# Varying an antibody Fv against a Crp/Fnr family regulator

The starting design is an antibody Fv modelled against a Crp/Fnr family transcriptional regulator from Flavobacteriaceae.

Target: MKNLIKYAIKYGLSEDLIQEINLNGKQIEIKKNENILNVGEHSKYIYIVIKGGFISQYFDDNKSKFRTTSFHIDNYHPFMTQPESYFSKKPSDTQIKAFKNSQVIEFHRNTIEKLSLKHKSFDKFCNTHIIEALIFINQIKSKLIGLPKDKLYDYLLEEHGPITKNVPSKYIAEFMGVTPQWLSKIKRTS

Starting design: VH: QVQLVQSGAEVKKPGSSVKVSCKASGGTFTKSFIHWVRQAPGQGLEYLGYISFAESNTNYNEKFKGRVTITADKSTSTAYMELSSLRSEDTAVYYCARDDLGLLPNPLAYWGQGTMVTVSS VL: DVVMTQSPLSLPVTLGQPASISCRSSQSVRFSYGSKKLYWFQQRPGQSPRRLIYKASNRDSGVPDRFSGSGSGTDFTLKISRVEAEDVGVYYCMQDTELPFTFGQGTKLEIK

Predicted complex (target, then binder):
């Protein structure tokens, strides 16, 4: 809550608008290992992670198991949705699961749209956030494709410390496409 | 080319007010923020607050809330900072500064020349 | 408020030699999307501050490549690989993780 206010003020949102946003958001607690979005559901919401963290996962039919594709952590990557489902209004191919006890603020799509039409500063804030997320995704994707796995872990450790510090190793291994045993070995030499 | 030109030096008595102007020129988008920062003689930099040209929204450092007022005139691309109830410790160079152009926040990229405000009896 | 602590406060350097300035924040300046909300400014004698480095490691246009920034979390460093006479002045770090923006105390760089 206080961190969101400080963040939003920096983008030029007035204190009155921030209070309006807060009143239109629903605070929700999610327990560790609970899904906030299931595969096949429609993602109607934007979430702001206030405390804790989430992973996005898809089911890999070929290996009959989930694989982690992204992370959303308080004070690091707190804005969360399934974008394809949210914007294209299709069933989600992914689930979103809390990796620890978490708190979020939930905003319905209609609330976001209404605020954006009413307040130019909120619309700008949303657009800025989308651009920041795009840059972040492109940076991570480039490293996933281009780096050897040991160099990839070094990159995560150096540039994305909140992931390596907060996310259970099994999900980091899923993200990297390595076994947990392999990851444990490179952590000893890192 | 971005330029920020501030009004001239001022000498003020304790208890009075001062209003410093900052005119932006050179390829300016009105999406920017104008920030105010001061520097007492021989001291470091201290942040006062900002105004958003687009929304005329302001935020003030709590230390100065109640004494500082920041305004803007979009038609002249000019921001103003007024500090009231002046004290001797308000003697400082007052700077305006502006974000870099772009969609992402990138603060204090361009600075005005500074305005010396001297508060003395 | 986030407290920014610089070291050293006075830095005499021989021309052509390297210089290093440390900046420590009272809380992490890493925020949304791993962005490092840390900036470096140079103030030459009698002049306004000039930004050198944004987001910890990015040089502004026109800043010589002998200046470099690095760091993460709470600990950041500005390095000058070969000090030149024009580098004399005071250097400040700043954070924009939250308002008010806060600056370090300044490091005065002088030529021996």
């Amino acid at each position: 809550m206080k961190n969101l206010i400080k963040y939003a003020i920096k983008y030029g949102l007035s204190e009155d608008l921030i209070q309006e946003i807060n009143l239109n958001g629903k605070q929700i607690e999610i327990k560790k290992n609970e899904n906030i979005l299931n595969v096949g559901e429609h993602s109607k919401y934007i979430y702001i992670v206030i405390k804790g963290g989430f992973i996005s996962q898809y089911f890999d039919d070929n290996k009959s198991k989930f694989r982690t594709t992204s992370f959303h952590i308080d004070n690091y990557h707190p804005f969360m949705t399934q974008p394809e489902s949210y914007f294209s209004k299709k069933p989600s191919d992914t689930q979103i699961k809390a990796f620890k006890n978490s708190q979020v603020i939930e905003f319905h799509r209609n609330t976001i749209e209404k605020l954006s039409l009413k307040h130019k500063s909120f619309d700008k804030f949303c657009n800025t956030h989308i651009i920041e997320a795009l840059i972040f995704i492109n940076q991570i994707k480039s490293k996933l494709i281009g780096l050897p796995k040991d160099k990839l872990y070094d990159y995560l450790l150096e540039e994305h410390g909140p992931i390596t510090k907060n996310v259970p190793s099994k999900y980091i291994a899923e993200f990297m496409g390595v076994t947990p045993q392999w990851l444990s070995k490179i952590k000893r030499t890192s | 080319q971005v330029q920020l030109v501030q009004s001239g030096a001022e000498v003020k008595k304790p208890g009075s007010s001062v209003k410093v102007s900052c005119k932006a020129s050179g390829g300016t988008f009105t999406k920017s923020f104008i920030h105010w920062v001061r520097q007492a003689p021989g001291q470091g930099l201290e942040y006062l607050g900002y105004i958003s040209f687009a929304e005329s929204n302001t935020n003030y450092n709590e230390k100065f809330k109640g004494r500082v007022t920041i305004t803007a005139d979009k038609s002249t691309s000019t921001a103003y900072m007024e500090l009231s109830s002046l004290r001797s410790e308000d003697t400082a160079v007052y700077y305006c500064a502006r974000d870099d152009l772009g969609l992402l926040p990138n603060p204090l990229a361009y600075w005005g020349q500074g305005t010396m405000v001297t508060v003395s009896s | 408020d986030v407290v920014m602590t610089q070291s050293p406060l006075s830095l005499p350097v021989t021309l052509g030699q390297p210089a290093s300035i440390s900046c420590r924040s009272s809380q992490s300046v890493r925020f949304s999307y791993g962005s490092k909300k840390l900036y470096w400014f140079q103030q030459r004698p009698g002049q306004s501050p000039r930004r050198l480095i944004y987001k910890a490691s990015n040089r502004d246009s026109g800043v010589p490549d002998r200046f470099s920034g690095s760091g993460s979390g709470t600990d950041f460093t500005l390095k000058i690989s070969r000090v030149e006479a024009e580098d004399v002045g005071v250097y400040y770090c700043m954070q924009d993780t939250e308002l008010p923006f806060t600056f370090g105390q300044g490091t005065k760089l002088e030529i021996k």

Numbering is sequential along each chain. Binder residues carry VH or VL, and all others belong to the target.

The Fv sits across several helices and their neighboring loops. CDR-H2 hydrogen-bonds to the backbone of target Ile9, Gly12 and Ser121, while CDR-H3 leucines rest against Ile131. In CDR-L1, VL Tyr33 lies among target His77, Glu132, Ala133 and Phe136. Salt bridges join VL Lys36 to target Glu159 and VL Glu98 to target Lys6.

All structures and outcomes are computed rather than measured, with each substitution judged by how a structure prediction model scores the interface. Each trial starts from the best design so far, called the parent.

## Trial 1

Q: What does VL Arg30 to Lys do?

A: Predicted affinity is essentially unchanged, and the parent stays. In CDR-L1, the arginine only grazes target Asn75, Tyr76, Glu158 and Glu159, whereas the lysine leans on Asn3. The charge is preserved and little contact is given up.

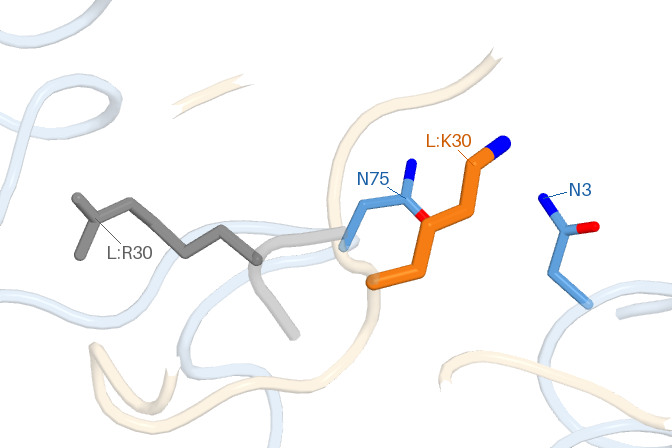
VL Arg30 to Lys near target Asn3 and Asn75, with the old binder overlaid on the new pose, the old side chain gray, the new one orange and target residues blue. These views use one predicted model apiece and draw its polar contacts as dashes; the discussion ignores those that don't recur across predictions.

## Trial 2

Q: How does VL Glu98 to His fare?

A: The calculation disfavors it. The CDR-L3 glutamate pairs with target Lys6, a salt bridge that histidine cannot make. That loss is a plausible cause, although the variant cannot be placed reliably.

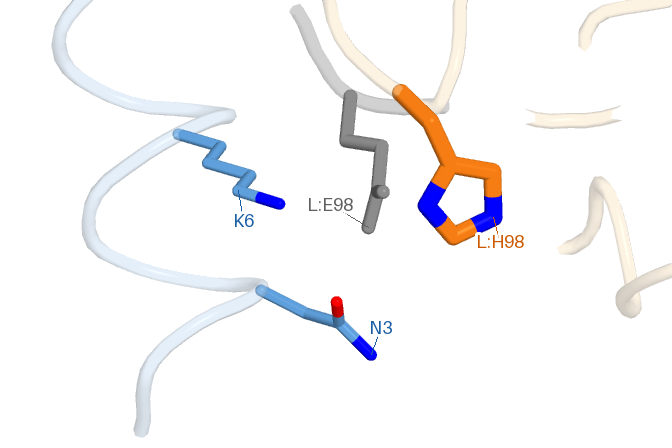
VL Glu98 to His, beside target Asn3 and Lys6.

## Trial 3

Q: What follows from VL Lys36 to Asn with VL Thr97 to Leu?

A: Predicted affinity decreases sharply. Asparagine lacks the charge that pairs the lysine with target Glu159, and leucine enlarges a CDR-L3 residue that only skims Lys10. The resulting pose is uncertain, and neither substitution can be blamed alone.

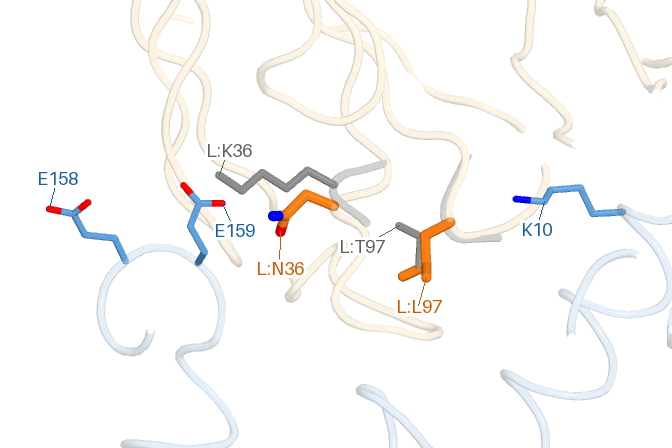
VL Lys36 to Asn and VL Thr97 to Leu, with target Lys10, Glu158 and Glu159.

## Trial 4

Q: What is the effect of VL Ser32 to Val?

A: The variant is superior by the score and becomes the parent. Serine hardly reaches target Tyr7 and Tyr76, while valine settles against Tyr7 and Pro78, suggesting that these rings prefer a nonpolar neighbor. VL Arg30 also gains a salt bridge to target Glu159, though VH Leu103 loses its backbone hydrogen bond to Thr128.

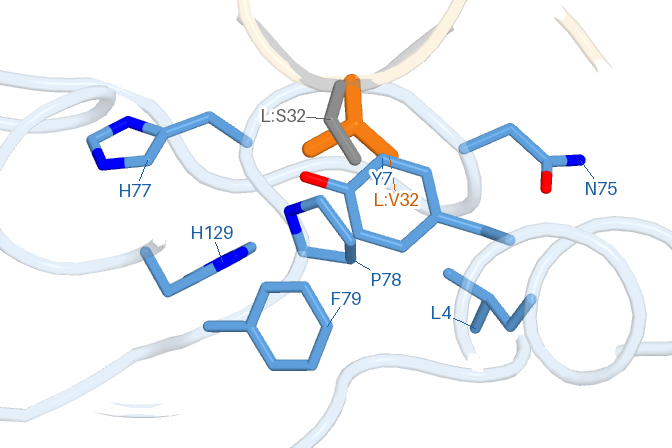
VL Ser32 to Val, among target residues including Tyr7, Pro78 and Phe79.

## Trial 5

Q: What comes of VH Lys31 to Asp with VH Glu55 to Asp?

A: The design is predicted to bind more tightly, and both are carried forward. VH Asp31 keeps the backbone hydrogen bond to target Lys124, rests against that residue and adds a salt bridge to Lys120. VH Asp55 retains the hydrogen bonds to target Ser121 but drops one to the Lys120 backbone. An acid should suit this lysine-rich patch better than another lysine, but its contribution is not isolated.

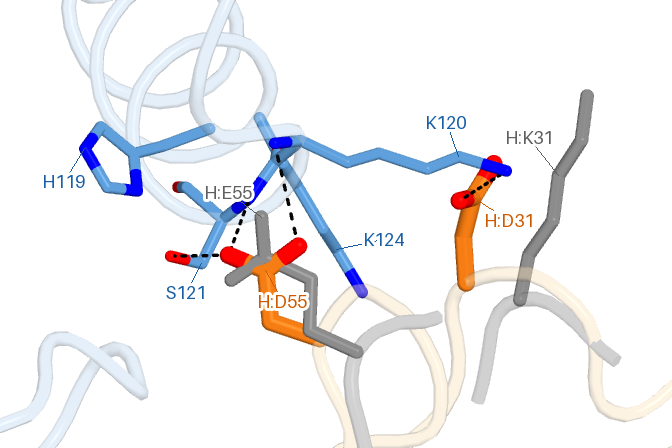
VH Lys31 to Asp and VH Glu55 to Asp, with target His119, Lys120, Ser121 and Lys124.

## Trial 6

Q: How does VL Gly34 to Pro compare?

A: Predicted affinity increases, so proline joins the parent. Glycine merely brushes target Tyr76, whereas the proline ring meets Phe136 and His160. It may also stiffen CDR-L1 in a useful shape, since VL Val32 gains backbone hydrogen bonds to target Asn75 and His77. The gain comes despite losing the salt bridge from VL Lys36 to target Glu159.

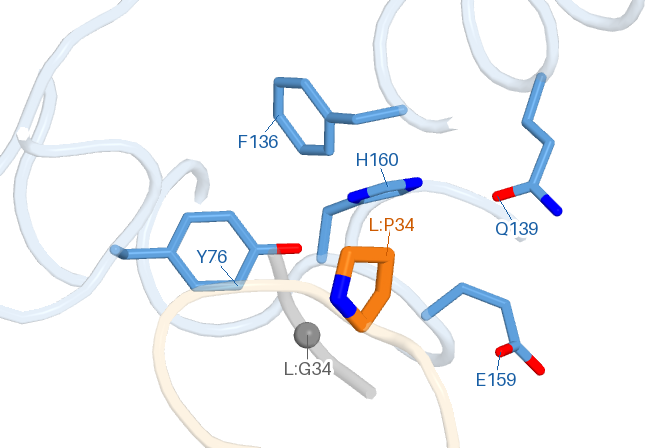
VL Gly34 to Pro, near target Tyr76, Phe136 and His160.

## Trial 7

Q: What happens with VL Tyr33 to Val?

A: It is inferior by the score. Tyrosine hydrogen-bonds to target His77 and lies against it, Glu132, Ala133 and Phe136. Valine reaches only Glu132, so it appears too short for this site, and it has no hydroxyl to offer.

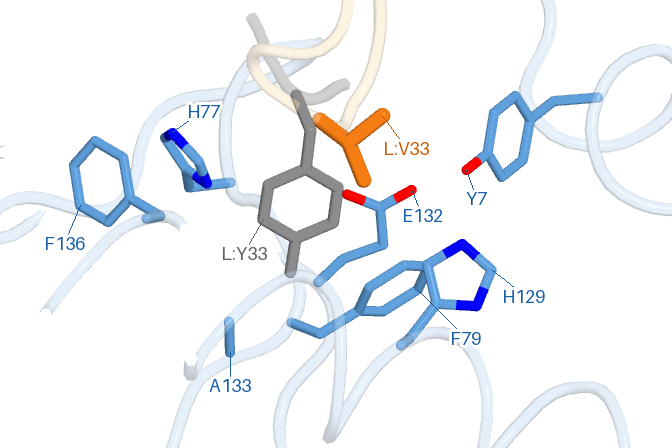
VL Tyr33 to Val, with target His77, Glu132, Ala133 and Phe136.

## Trial 8

Q: What about VH Asn57 to Gln with VL Pro34 to Val?

A: The pair is strongly disfavored by the calculation. In the parent, the asparagine bonds to the backbone of target Gly12 and touches Ser14, while the proline meets Phe136 and His160. A longer amide or a looser loop could disturb this fit, but there is no dependable pose to show either.

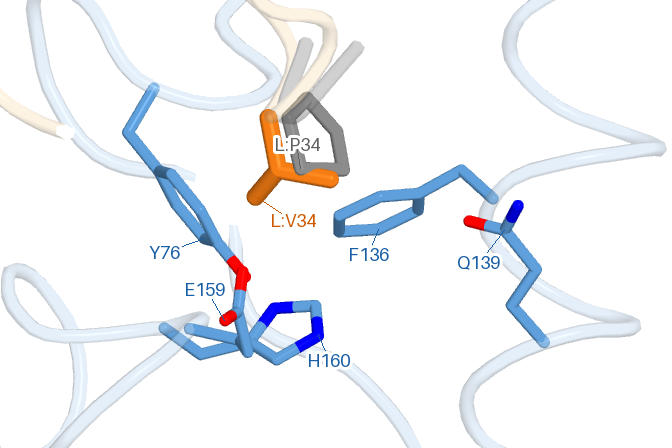
VL Pro34 to Val, near target Tyr76, Phe136 and His160.

## Trial 9

Q: How do VH Ala54 to Tyr and VH Asn57 to Tyr fare together?

A: The variant is predicted to bind far more weakly. VH Tyr54 extends alanine's contact with target Lys120 to Ser121 and Lys124. VH Tyr57 touches target Gly12 and Ser14 but lacks asparagine's hydrogen bond, and VH Asp55 loses its bond to the Ser121 backbone. The added bulk may disrupt the polar fit of CDR-H2.

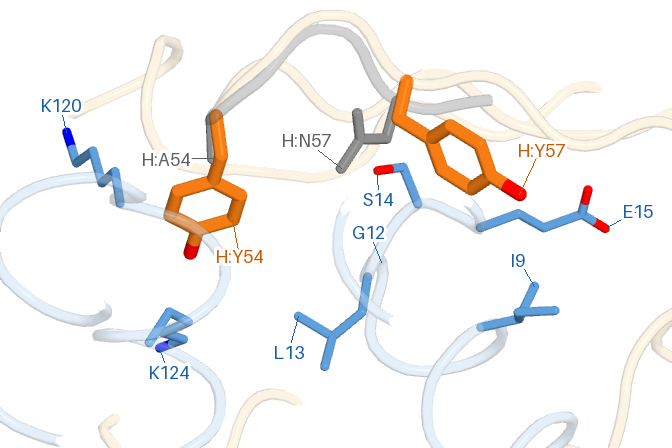
VH Ala54 to Tyr and VH Asn57 to Tyr, with target Gly12, Ser14, Lys120 and Lys124.

## Trial 10

Q: What results from VH Thr30 to Ser with VL Pro34 to Gly?

A: Predicted affinity decreases. Neither residue at VH position 30 holds a steady contact. Glycine gives up proline's contacts with target Phe136 and His160, and VL Val32 loses its backbone bonds to Asn75 and His77. This mirrors trial 6, making proline's removal the likelier cause.

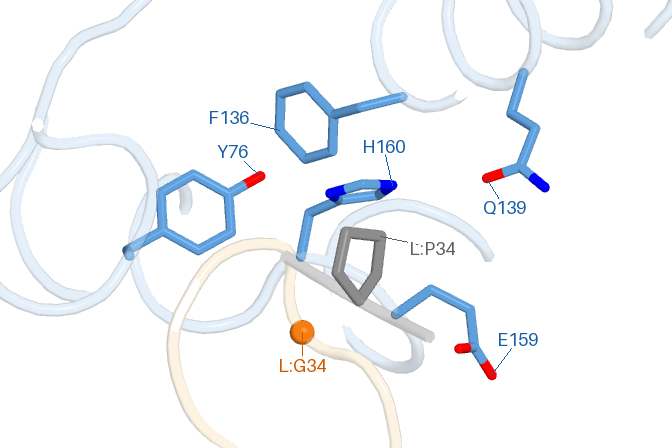
VL Pro34 to Gly, beside target Tyr76, Phe136 and His160.

## Trial 11

Q: What do VL Arg30 to Lys and VL Ser35 to Phe do together?

A: By the score, the result is inferior. Lysine keeps the salt bridge to target Glu159 but loses arginine's bond to that residue's backbone. Phenylalanine reaches target Glu132, Ile135 and Phe136, where serine has no lasting contact, while VL Val32 loses its backbone bond to Asn75. The new packing seemingly fails to repay these losses.

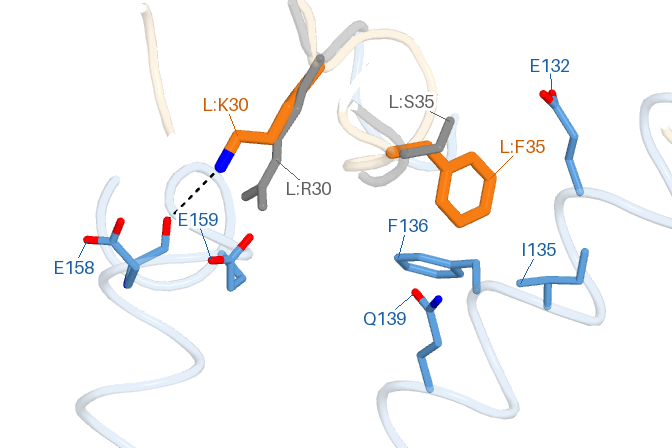
VL Arg30 to Lys and VL Ser35 to Phe, with target Glu132, Ile135, Phe136, Glu158 and Glu159.

## Trial 12

Q: And VL Ser35 to His alone?

A: Binding is predicted to be weaker. Unlike serine, histidine hydrogen-bonds to target Glu132, but VL Tyr33 loses its bond to His77. Together with trial 11, this hints that a large residue here unsettles its neighbors in the loop.

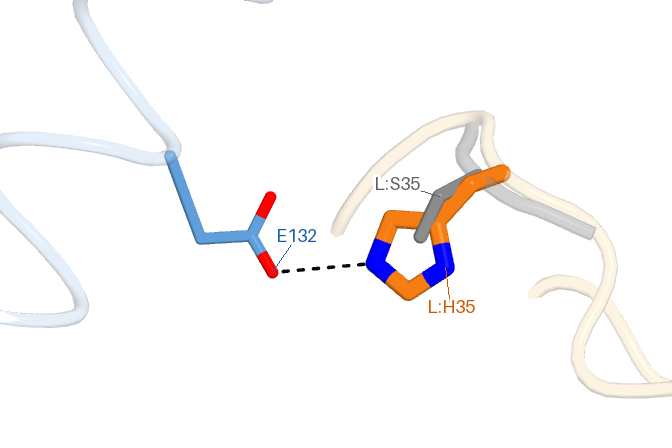
VL Ser35 to His, beside target Glu132.

## Trial 13

Q: What about VH Ser52 to Phe with VL Val32 to Phe?

A: The calculation favors the pair, and both enter the parent. VH Phe52 meets target Gly12, Ser121 and Lys124, where serine has no consistent partner. VL Phe32 keeps valine's contacts with target Tyr7 and Pro78 and adds packing against Asn3, Leu4, Asn75 and Phe79. It retains the backbone bond to His77 but not to Asn75. Both rings plausibly fill open space, and their shares cannot be separated.

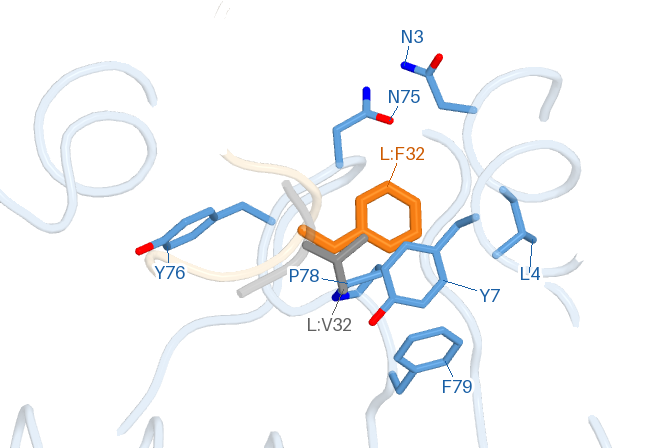
VL Val32 to Phe, among target Asn3, Leu4, Tyr7, Asn75, Pro78 and Phe79.

## Trial 14

Q: What is the effect of VH Asp55 to Ile?

A: Predicted affinity decreases. Isoleucine still lies against target Lys120 and Ser121, but cannot reproduce aspartate's hydrogen bonds to their backbone and to the serine side chain. VH Asn57 also loses a bond to target Ser121. Polarity appears to matter at this position.

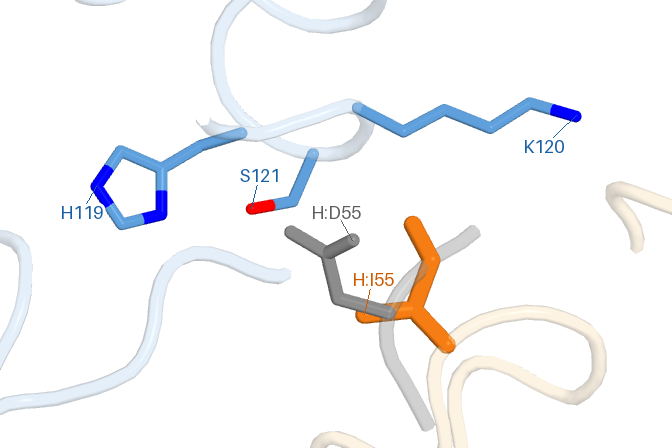
VH Asp55 to Ile, near target His119, Lys120 and Ser121.

## Trial 15

Q: How does VL Phe32 to Ser compare?

A: It is far inferior by the score. Of the ring's partners, serine keeps only target Tyr7, and VL Arg30 loses contacts with Glu158 and Glu159. In line with trial 4, this largely hydrophobic pocket seems to need a nonpolar occupant.

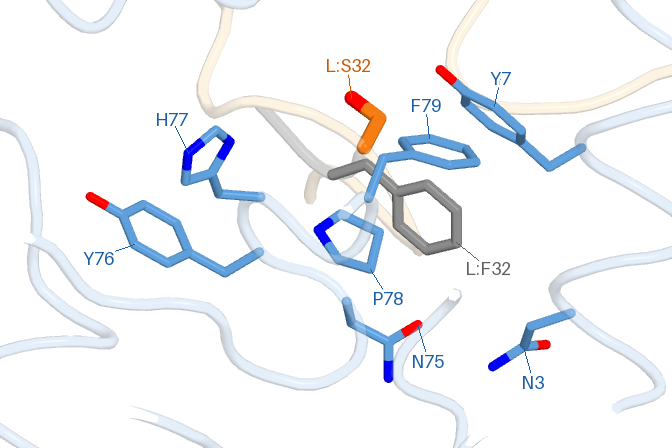
VL Phe32 to Ser, with target Tyr7, His77, Pro78 and Phe79.

## What this target wants from a binder

The best design overall comes from trial 13: VH: QVQLVQSGAEVKKPGSSVKVSCKASGGTFTDSFIHWVRQAPGQGLEYLGYIFFADSNTNYNEKFKGRVTITADKSTSTAYMELSSLRSEDTAVYYCARDDLGLLPNPLAYWGQGTMVTVSS VL: DVVMTQSPLSLPVTLGQPASISCRSSQSVRFFYPSKKLYWFQQRPGQSPRRLIYKASNRDSGVPDRFSGSGSGTDFTLKISRVEAEDVGVYYCMQDTELPFTFGQGTKLEIK

It carries VH Lys31 to Asp, VH Ser52 to Phe, VH Glu55 to Asp, VL Ser32 to Phe and VL Gly34 to Pro. Its interface is modelled confidently, and it is predicted to bind far more tightly than the starting design.

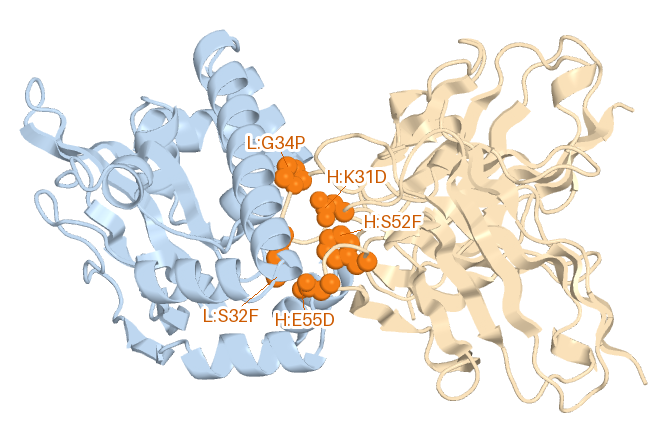
The final complex, with the target pale blue, the binder pale orange and side chains that differ from the start as orange spheres.

In CDR-L1, the predictions favor a run of rings. VL Phe32 fills the pocket around target Tyr7, Pro78 and Phe79, VL Tyr33 spans His77 and Phe136, and VL Pro34 meets Phe136 and His160.

In CDR-H2, they favor a short hydrogen-bond acceptor, VH Asp55, beside target Ser121. VH Asn57, VH Phe52 and, in CDR-H1, VH Asp31 are supported only by paired substitutions. In CDR-L3, the acidic VL Glu98 is preferred opposite target Lys6.

The predictions argue against shrinking VL positions 32 and 33, replacing VL Pro34, or adding bulk at VL position 35 or at VH positions 54 and 57 together. Larger side chains tend to be favored where they fill space and leave most nearby hydrogen bonds intact.